# Antibody recognition of ribosomal protein uS9

The target is bacterial small ribosomal subunit protein uS9.

Target sequence: MAAVVEEALGTGRRKTSVARVRVRAGSGKITINSRELDEFFRVPQDRNAVLAPLDHCEVRENVDVIIRVHGGGTTGQAGACMQGIARALMKHDSDLEPKLRERNFLSRDSRMKERKKPGLHGARRGTQFSKR

Starting antibody Fv, with each chain numbered sequentially: VH: DVQLQESGPSLVKPSQTLSLTCSVTGDSITNGYWSWIRKFPGNRLEYMGYVSYDGGTLYNPSLKSRISITRDTSKNQYYLDLNSVTTEDTATYYCANRALEYWGQGTLVTVSA VL: DIVLTQSPATLSVTPGNSVSLSCRASQSVGLRLHWYQQKSHESPRLLIKYANILASGIPSRFRGRGRGTRFRLSINSVETEDFGMYFCQQSSSKIYTFGGGTKLEIK

Here is the predicted structure of the unmutated complex.
Amino acid sequence: MAAVVEEALGTGRRKTSVARVRVRAGSGKITINSRELDEFFRVPQDRNAVLAPLDHCEVRENVDVIIRVHGGGTTGQAGACMQGIARALMKHDSDLEPKLRERNFLSRDSRMKERKKPGLHGARRGTQFSKR
Amino acid sequence: DVQLQESGPSLVKPSQTLSLTCSVTGDSITNGYWSWIRKFPGNRLEYMGYVSYDGGTLYNPSLKSRISITRDTSKNQYYLDLNSVTTEDTATYYCANRALEYWGQGTLVTVSA
Amino acid sequence: DIVLTQSPATLSVTPGNSVSLSCRASQSVGLRLHWYQQKSHESPRLLIKYANILASGIPSRFRGRGRGTRFRLSINSVETEDFGMYFCQQSSSKIYTFGGGTKLEIK
Repeated sequence: MAAVVEEALGTGRRKTSVARVRVRAGSGKITINSRELDEFFRVPQDRNAVLAPLDHCEVRENVDVIIRVHGGGTTGQAGACMQGIARALMKHDSDLEPKLRERNFLSRDSRMKERKKPGLHGARRGTQFSKR
Repeated sequence: DVQLQESGPSLVKPSQTLSLTCSVTGDSITNGYWSWIRKFPGNRLEYMGYVSYDGGTLYNPSLKSRISITRDTSKNQYYLDLNSVTTEDTATYYCANRALEYWGQGTLVTVSA
Repeated sequence: DIVLTQSPATLSVTPGNSVSLSCRASQSVGLRLHWYQQKSHESPRLLIKYANILASGIPSRFRGRGRGTRFRLSINSVETEDFGMYFCQQSSSKIYTFGGGTKLEIK
């Protein structure tokens, strides 16, 4: 059933990092541990990871995101934030689930989103080059 | 507690540039997205575009290369420039946040020879 | 562009009666449809978010419903302060569009 709720919560984890994410209808504000996105995540790759579910769903400017994150290093924290945002987004607007699953934002192993797999098993063709 | 207020000239001649300022208090324009909207005579509303927390912009294609939205974070202000205006640009201009929950009071700009 | 068509253009009502305003979208906007009130010489005031969520400070006599392409705003027991213009707005696309408005006036 499709629904939009004003505020939704999601928890993301990556290695030892845990992010508690609140998503609500809003104007594109992002706050992480009381700091702005660019202040908290100074490395562009980490910022882009946090923004990825919002940008892919094309809702970045229409929601406010409030995050409490702890544990691990900044890259792990960015991954935890990404997963928490995706989980909160799905609860906020269930119509976003297909887009979120296109990039595997809802899984614990989202860092593998660019790798396709046929596995390593015998397949042919494929590709068989370096894998692992 | 968020307040927005438009300022600028109320009369602009055709072919000139319409320039407006939005002053924001109670919130910082370095976070979120900040909009310009106009209302024509006859109650037609048009979303003009926004500037984002990092200076990125989105413009309504109907305004094409005539529109520019900029900001000055040190003054907590953002700006609308609309080039080459005609009488068709006569409207009340509003600034607002992206959610269109907080609006300025509006300023009527008349384009007339 | 997503075109929003509001009807009726004008609605005359005696205070105490209830009314319903219509907004139709040229293509589906899901639940991304919002309602505003604008009185003379005032800025628009957000009433309803996402089809059916009451905005902060808005009286419960306002109710929104709908999904996709057809939406309604209901005002139960209209009060004298409710007269004015009502607009719908979609946020399904990055460039918002607005309906042409319904004027609610005293009969």

The structures and binding effects described here, however plausible, are computed predictions and have not been measured.

## The light-chain CDR-L2 and CDR-L1 loops

In the first trial, the variant carrying light-chain Y50T and I53L is predicted to behave as an improved binder. Both positions lie in CDR-L2. The tyrosine rests against target V4 and A25, whereas the smaller threonine only grazes A25. The isoleucine lies against target E6, while the leucine just reaches V4. Light-chain L31 also loses its contact with target A3. This thinner packing does not explain the gain, and neither mutation can be credited alone. Both enter the parent sequence, the best design so far and the basis for the next trial.

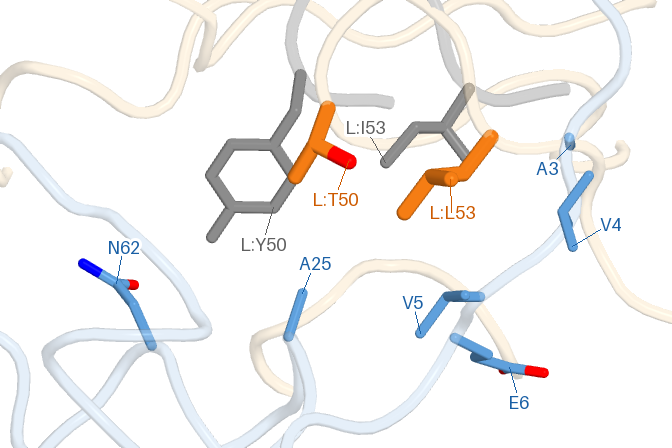
Light-chain Y50T and I53L near target V4, E6 and A25, with old side chains gray, new ones orange and target residues blue. Throughout, dashed lines are the polar contacts of just the one model drawn; the text follows the consensus of the predictions, so the two can differ.

Judged against that parent sequence, light-chain L31K in CDR-L1 confers greatly diminished predicted binding. The leucine makes no stable contact with the target at this stage, and the lysine variant yields no reliable model of the complex, so contacts offer no explanation. L31 stays in place.

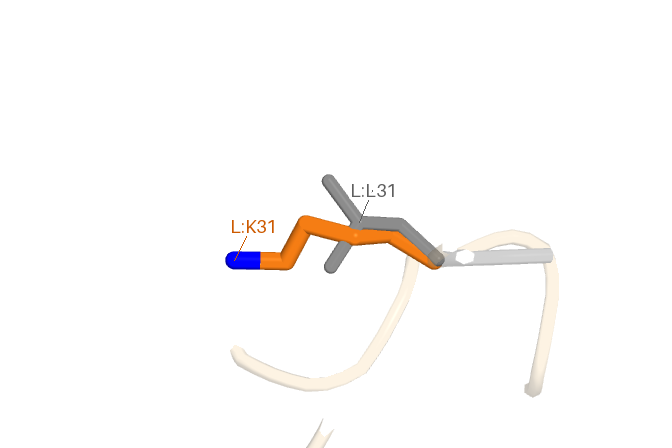
Light-chain L31K overlaid on the earlier design's pose, with no target residue close enough to draw.

## CDR-H3 and the loops around it

The combination of heavy-chain N97D with light-chain L31K and T50Y is computed to be favorable for binding. In CDR-H3, the aspartate keeps the asparagine's hydrogen bond and packing with target S27. On the light chain, the restored Y50 again covers target V4 and A25, K31 now lies against V4, and L53 gains contact with E6.

The lysine that fared so poorly alone is thus accommodated in different company. The tyrosine ring may help position the target's N-terminal segment beside it, but this trial cannot separate the three contributions. All three mutations are carried forward.

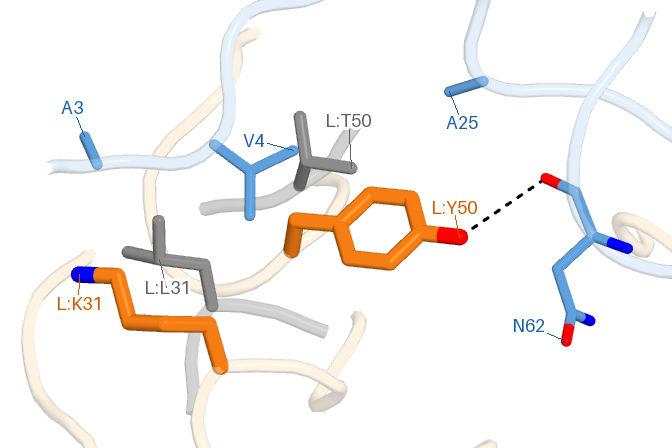
Light-chain L31K and T50Y beside target A3, V4, A25 and N62.

The binder is next changed by heavy-chain D27L and R98T together with light-chain L53Y. What follows for predicted binding is severe impairment. In the parent sequence, D27 of CDR-H1 forms a salt bridge with target K29. R98 of CDR-H3 rests against target S27 and E61 and hydrogen-bonds to S27 through its backbone, while light-chain L53 touches target V4 and E6.

The variant cannot be placed on the target with confidence. Leucine cannot pair with a lysine's charge, threonine lacks arginine's reach, and tyrosine adds bulk. Any of these could contribute, and none is retained.

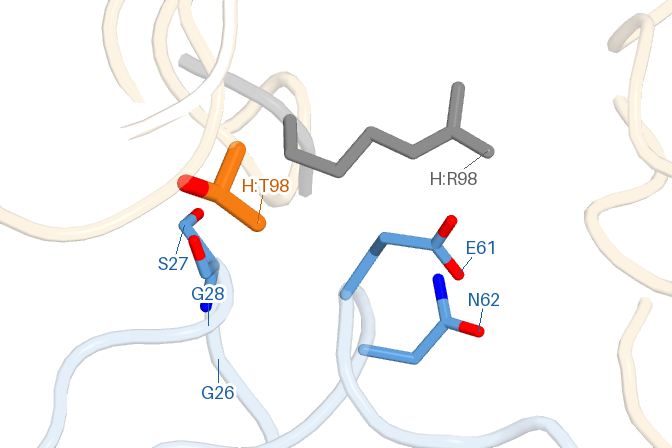
Heavy-chain R98T overlaid on the earlier design's pose near target S27, E61 and N62.

## The edges of the interface

Under light-chain N52R, modelled binding is better. The CDR-L2 asparagine only brushes target A3, and the arginine lightly touches both M1 and A3. Light-chain R67, in the framework, meanwhile loses its packing against M1. The longer side chain may suit the target's N-terminus, but these faint contacts do not establish a cause. R52 joins the parent sequence.

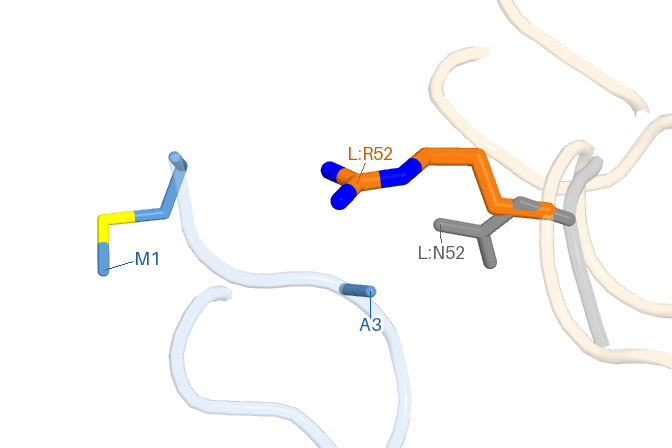
Light-chain N52R near target M1 and A3.

The heavy-chain S28T variant is expected to bind about as well as the parent sequence. At this CDR-H1 position, serine and threonine both make only glancing contact with target E36, so the added methyl group apparently finds little to do. Light-chain R67 regains contact with target M1 without evident benefit. S28 is kept.

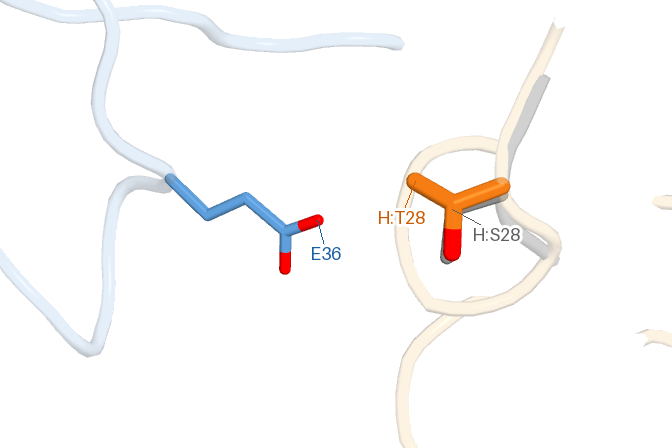
Heavy-chain S28T beside target E36.

## Around target R60, E61 and N62

Compared with the parent sequence, light-chain K94F confers much weaker predicted binding. K94 extends from CDR-L3 to form a salt bridge with target E61, and the phenylalanine variant has no dependable bound pose. An aromatic ring cannot replace the ammonium group as a partner for glutamate. Since this is a single mutation, it is good evidence that the lysine matters, probably through its charge, although the ring's bulk may also interfere. K94 is retained.

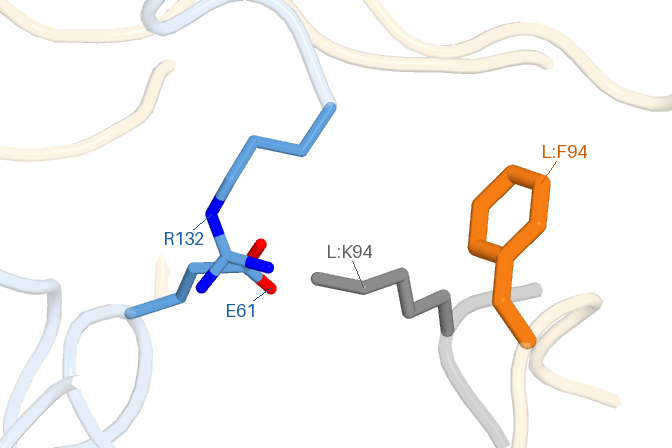
Light-chain K94F overlaid on the earlier design's pose near target E61 and R132.

For heavy-chain D54E, the computed effect on binding is negligible. The CDR-H2 aspartate has no persistent target contact, while glutamate, one methylene longer, reaches target R60 and forms a salt bridge. The attraction may be offset by the cost of displacing water and restraining two flexible side chains. The mutation is not adopted.

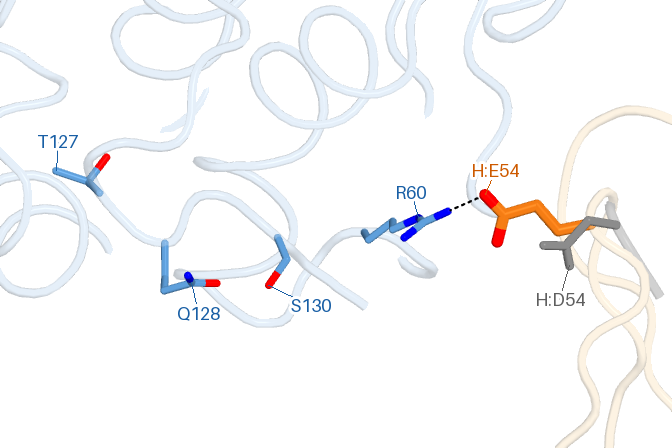
Heavy-chain D54E with target R60, T127, Q128 and S130.

Light-chain S92K is then introduced into CDR-L3, with essentially no net effect on predicted binding. Neither serine nor lysine engages the target steadily. Although it is only two positions from light-chain K94, the added charge finds no target partner, and S92 remains.

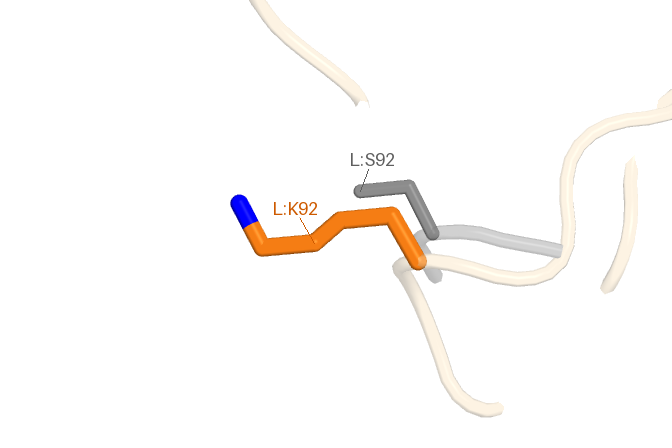
Light-chain S92K, with no target residue near enough to be shown.

With light-chain R32Y, binding is modelled as worse. In the parent sequence, this CDR-L1 arginine only skims target V59 and N62, while the tyrosine makes a hydrogen bond to target D93. The new bond therefore does not account for the outcome. One possibility is that a positive charge is useful near target D93 and D95 even without steady contact; R32 does form a salt bridge with D93 in the starting design. The arginine is kept.

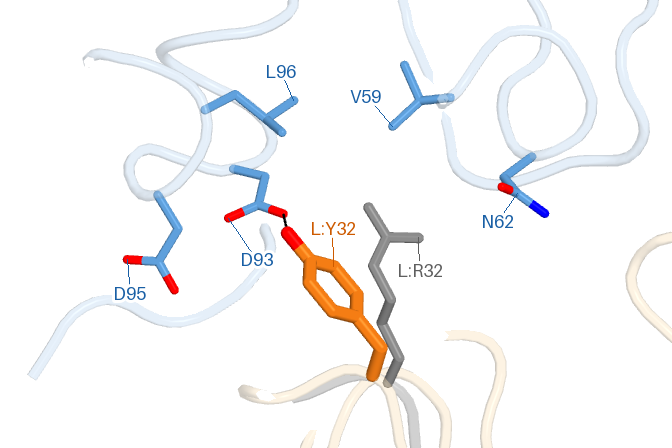
Light-chain R32Y among target V59, N62, D93 and D95.

## The heavy-chain CDR loops

The variant with heavy-chain T30K and D54E is predicted to be roughly equivalent to the parent sequence. In CDR-H1, threonine's hydrogen bond to target E36 gives way to simple packing by the lysine. E54 again pairs with target R60, and heavy-chain Y33 gains a hydrogen bond to that arginine. However, heavy-chain N31 loses contact with E36, and heavy-chain Y53 with R60. Gains and losses appear to balance, and neither mutation is carried forward.

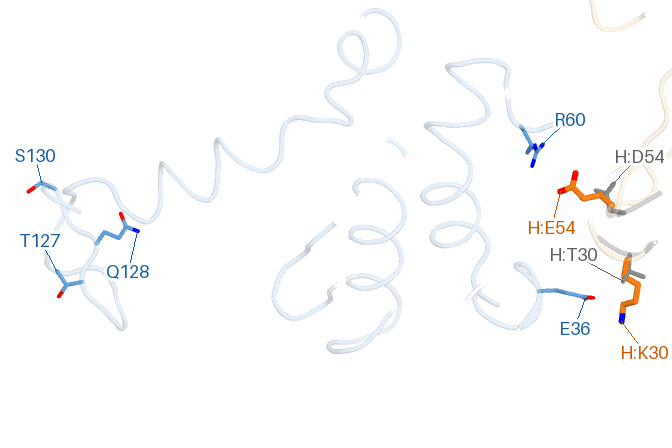
Heavy-chain T30K and D54E with target E36 and R60.

Relative to the parent sequence, heavy-chain G56S confers no appreciable change in expected binding. Neither residue at this CDR-H2 position makes lasting contact with the target, which suggests room for a small side chain but no partner for its hydroxyl. G56 stays.

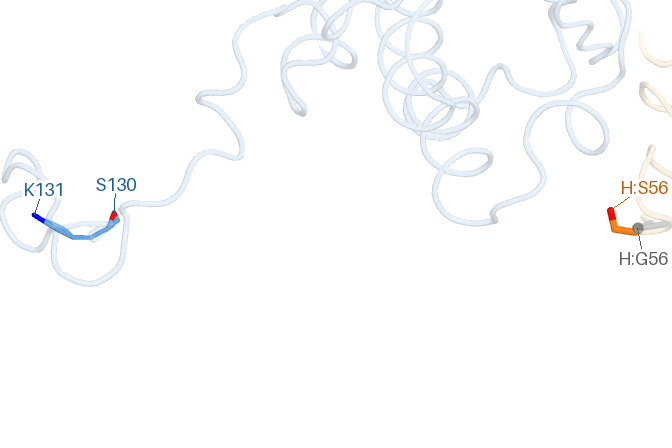
Heavy-chain G56S near target S130 and K131.

Together, heavy-chain G32F and R98G are strongly unfavorable for predicted binding. G32 in CDR-H1 sits just within reach of target S27, G28 and K29. R98 lies against target S27 and E61, with a backbone hydrogen bond to the first and a salt bridge to the second. No trustworthy pose emerges for the variant.

Phenylalanine may crowd the target loop, while glycine removes the arginine's charge and packing and may loosen CDR-H3. Both variants lacking R98 fare very poorly, but each carries other mutations, so its importance remains an inference. The parent sequence is unchanged.

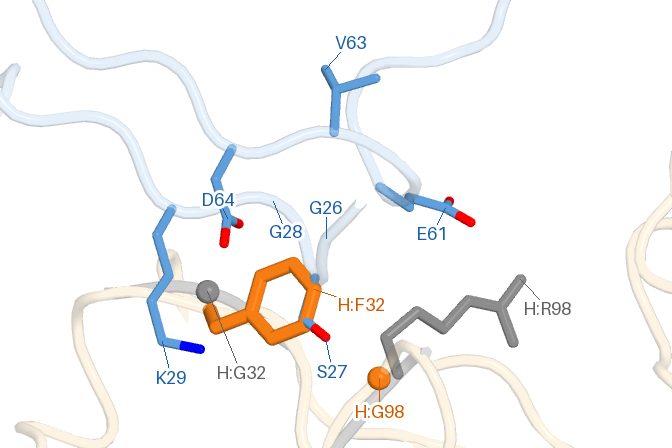
Heavy-chain G32F and R98G overlaid on the earlier design's pose near target S27, G28, K29 and E61.

When the binder is changed by heavy-chain T30R, predicted binding stays about level. The threonine's hydrogen bond to target E36 becomes a salt bridge. Heavy-chain N31 loses its packing on E36, as it does in the T30K-containing variant, and light-chain R67 gains contact with target M1. A longer, basic side chain seems merely to exchange one way of engaging E36 for another. T30 is retained.

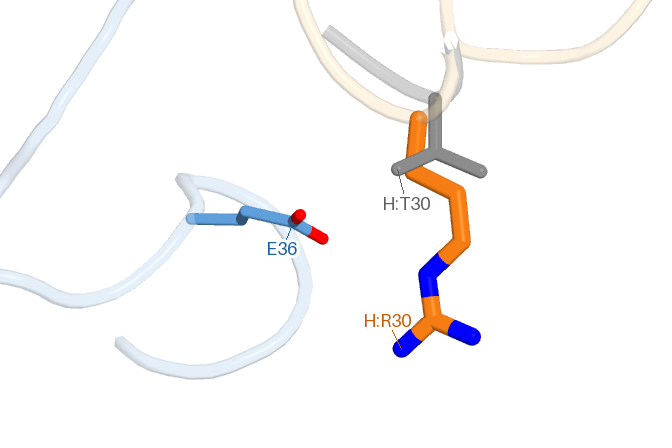
Heavy-chain T30R beside target E36.

## The assembled interface

The best design overall differs from the start by heavy-chain N97D and light-chain L31K, N52R and I53L, with light-chain Y50 restored. It has a confidently modelled interface and is predicted to bind far better than the starting antibody.

Final sequence: VH: DVQLQESGPSLVKPSQTLSLTCSVTGDSITNGYWSWIRKFPGNRLEYMGYVSYDGGTLYNPSLKSRISITRDTSKNQYYLDLNSVTTEDTATYYCADRALEYWGQGTLVTVSA VL: DIVLTQSPATLSVTPGNSVSLSCRASQSVGKRLHWYQQKSHESPRLLIKYARLLASGIPSRFRGRGRGTRFRLSINSVETEDFGMYFCQQSSSKIYTFGGGTKLEIK

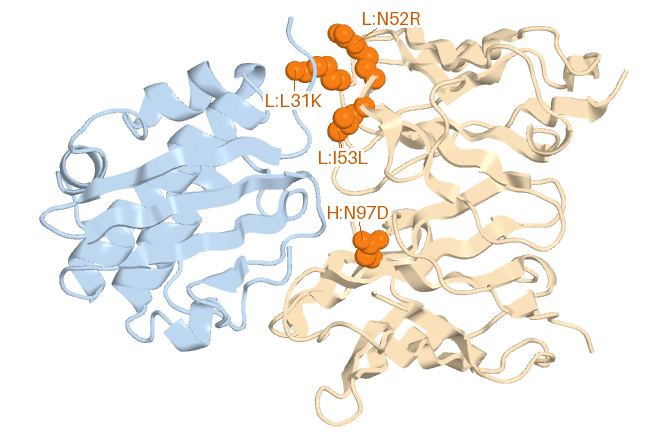
The final complex, with the target pale blue, the binder pale orange and side chains that differ from the start shown as orange spheres.

The predictions favor a binder that holds the target's G26–K29 loop while supplying positive partners for E61. On the heavy chain, Y33, R98 and A99 hydrogen-bond to target S27 through their backbones, and D97 adds another hydrogen bond. Acidic D27 pairs with target K29, against which N31 and W34 also rest. Target E61 is met by two long, basic side chains, heavy-chain R98 and light-chain K94, and by the hydroxyl of heavy-chain Y50. The rings of heavy-chain Y33 and Y53 lie against target R60.

On the light chain, the favored arrangement combines nonpolar packing with positive charge. Y50 covers target V4 and A25, while L53 and the framework lysine K49 meet target E6. In this design, K31 touches target V4, hydrogen-bonds to the A2 backbone and forms salt bridges with D93 and D95. Arginine is preferred to tyrosine at light-chain position 32 and to asparagine at position 52, although it makes little direct contact at either.

The predictions argue against an aromatic replacement for light-chain K94, against introducing light-chain K31 alone beside T50, and, less directly, against shortening heavy-chain R98. Extra salt bridges to target E36 or R60 bring no computed gain, so a new contact needs to be judged by its effect on the whole interface.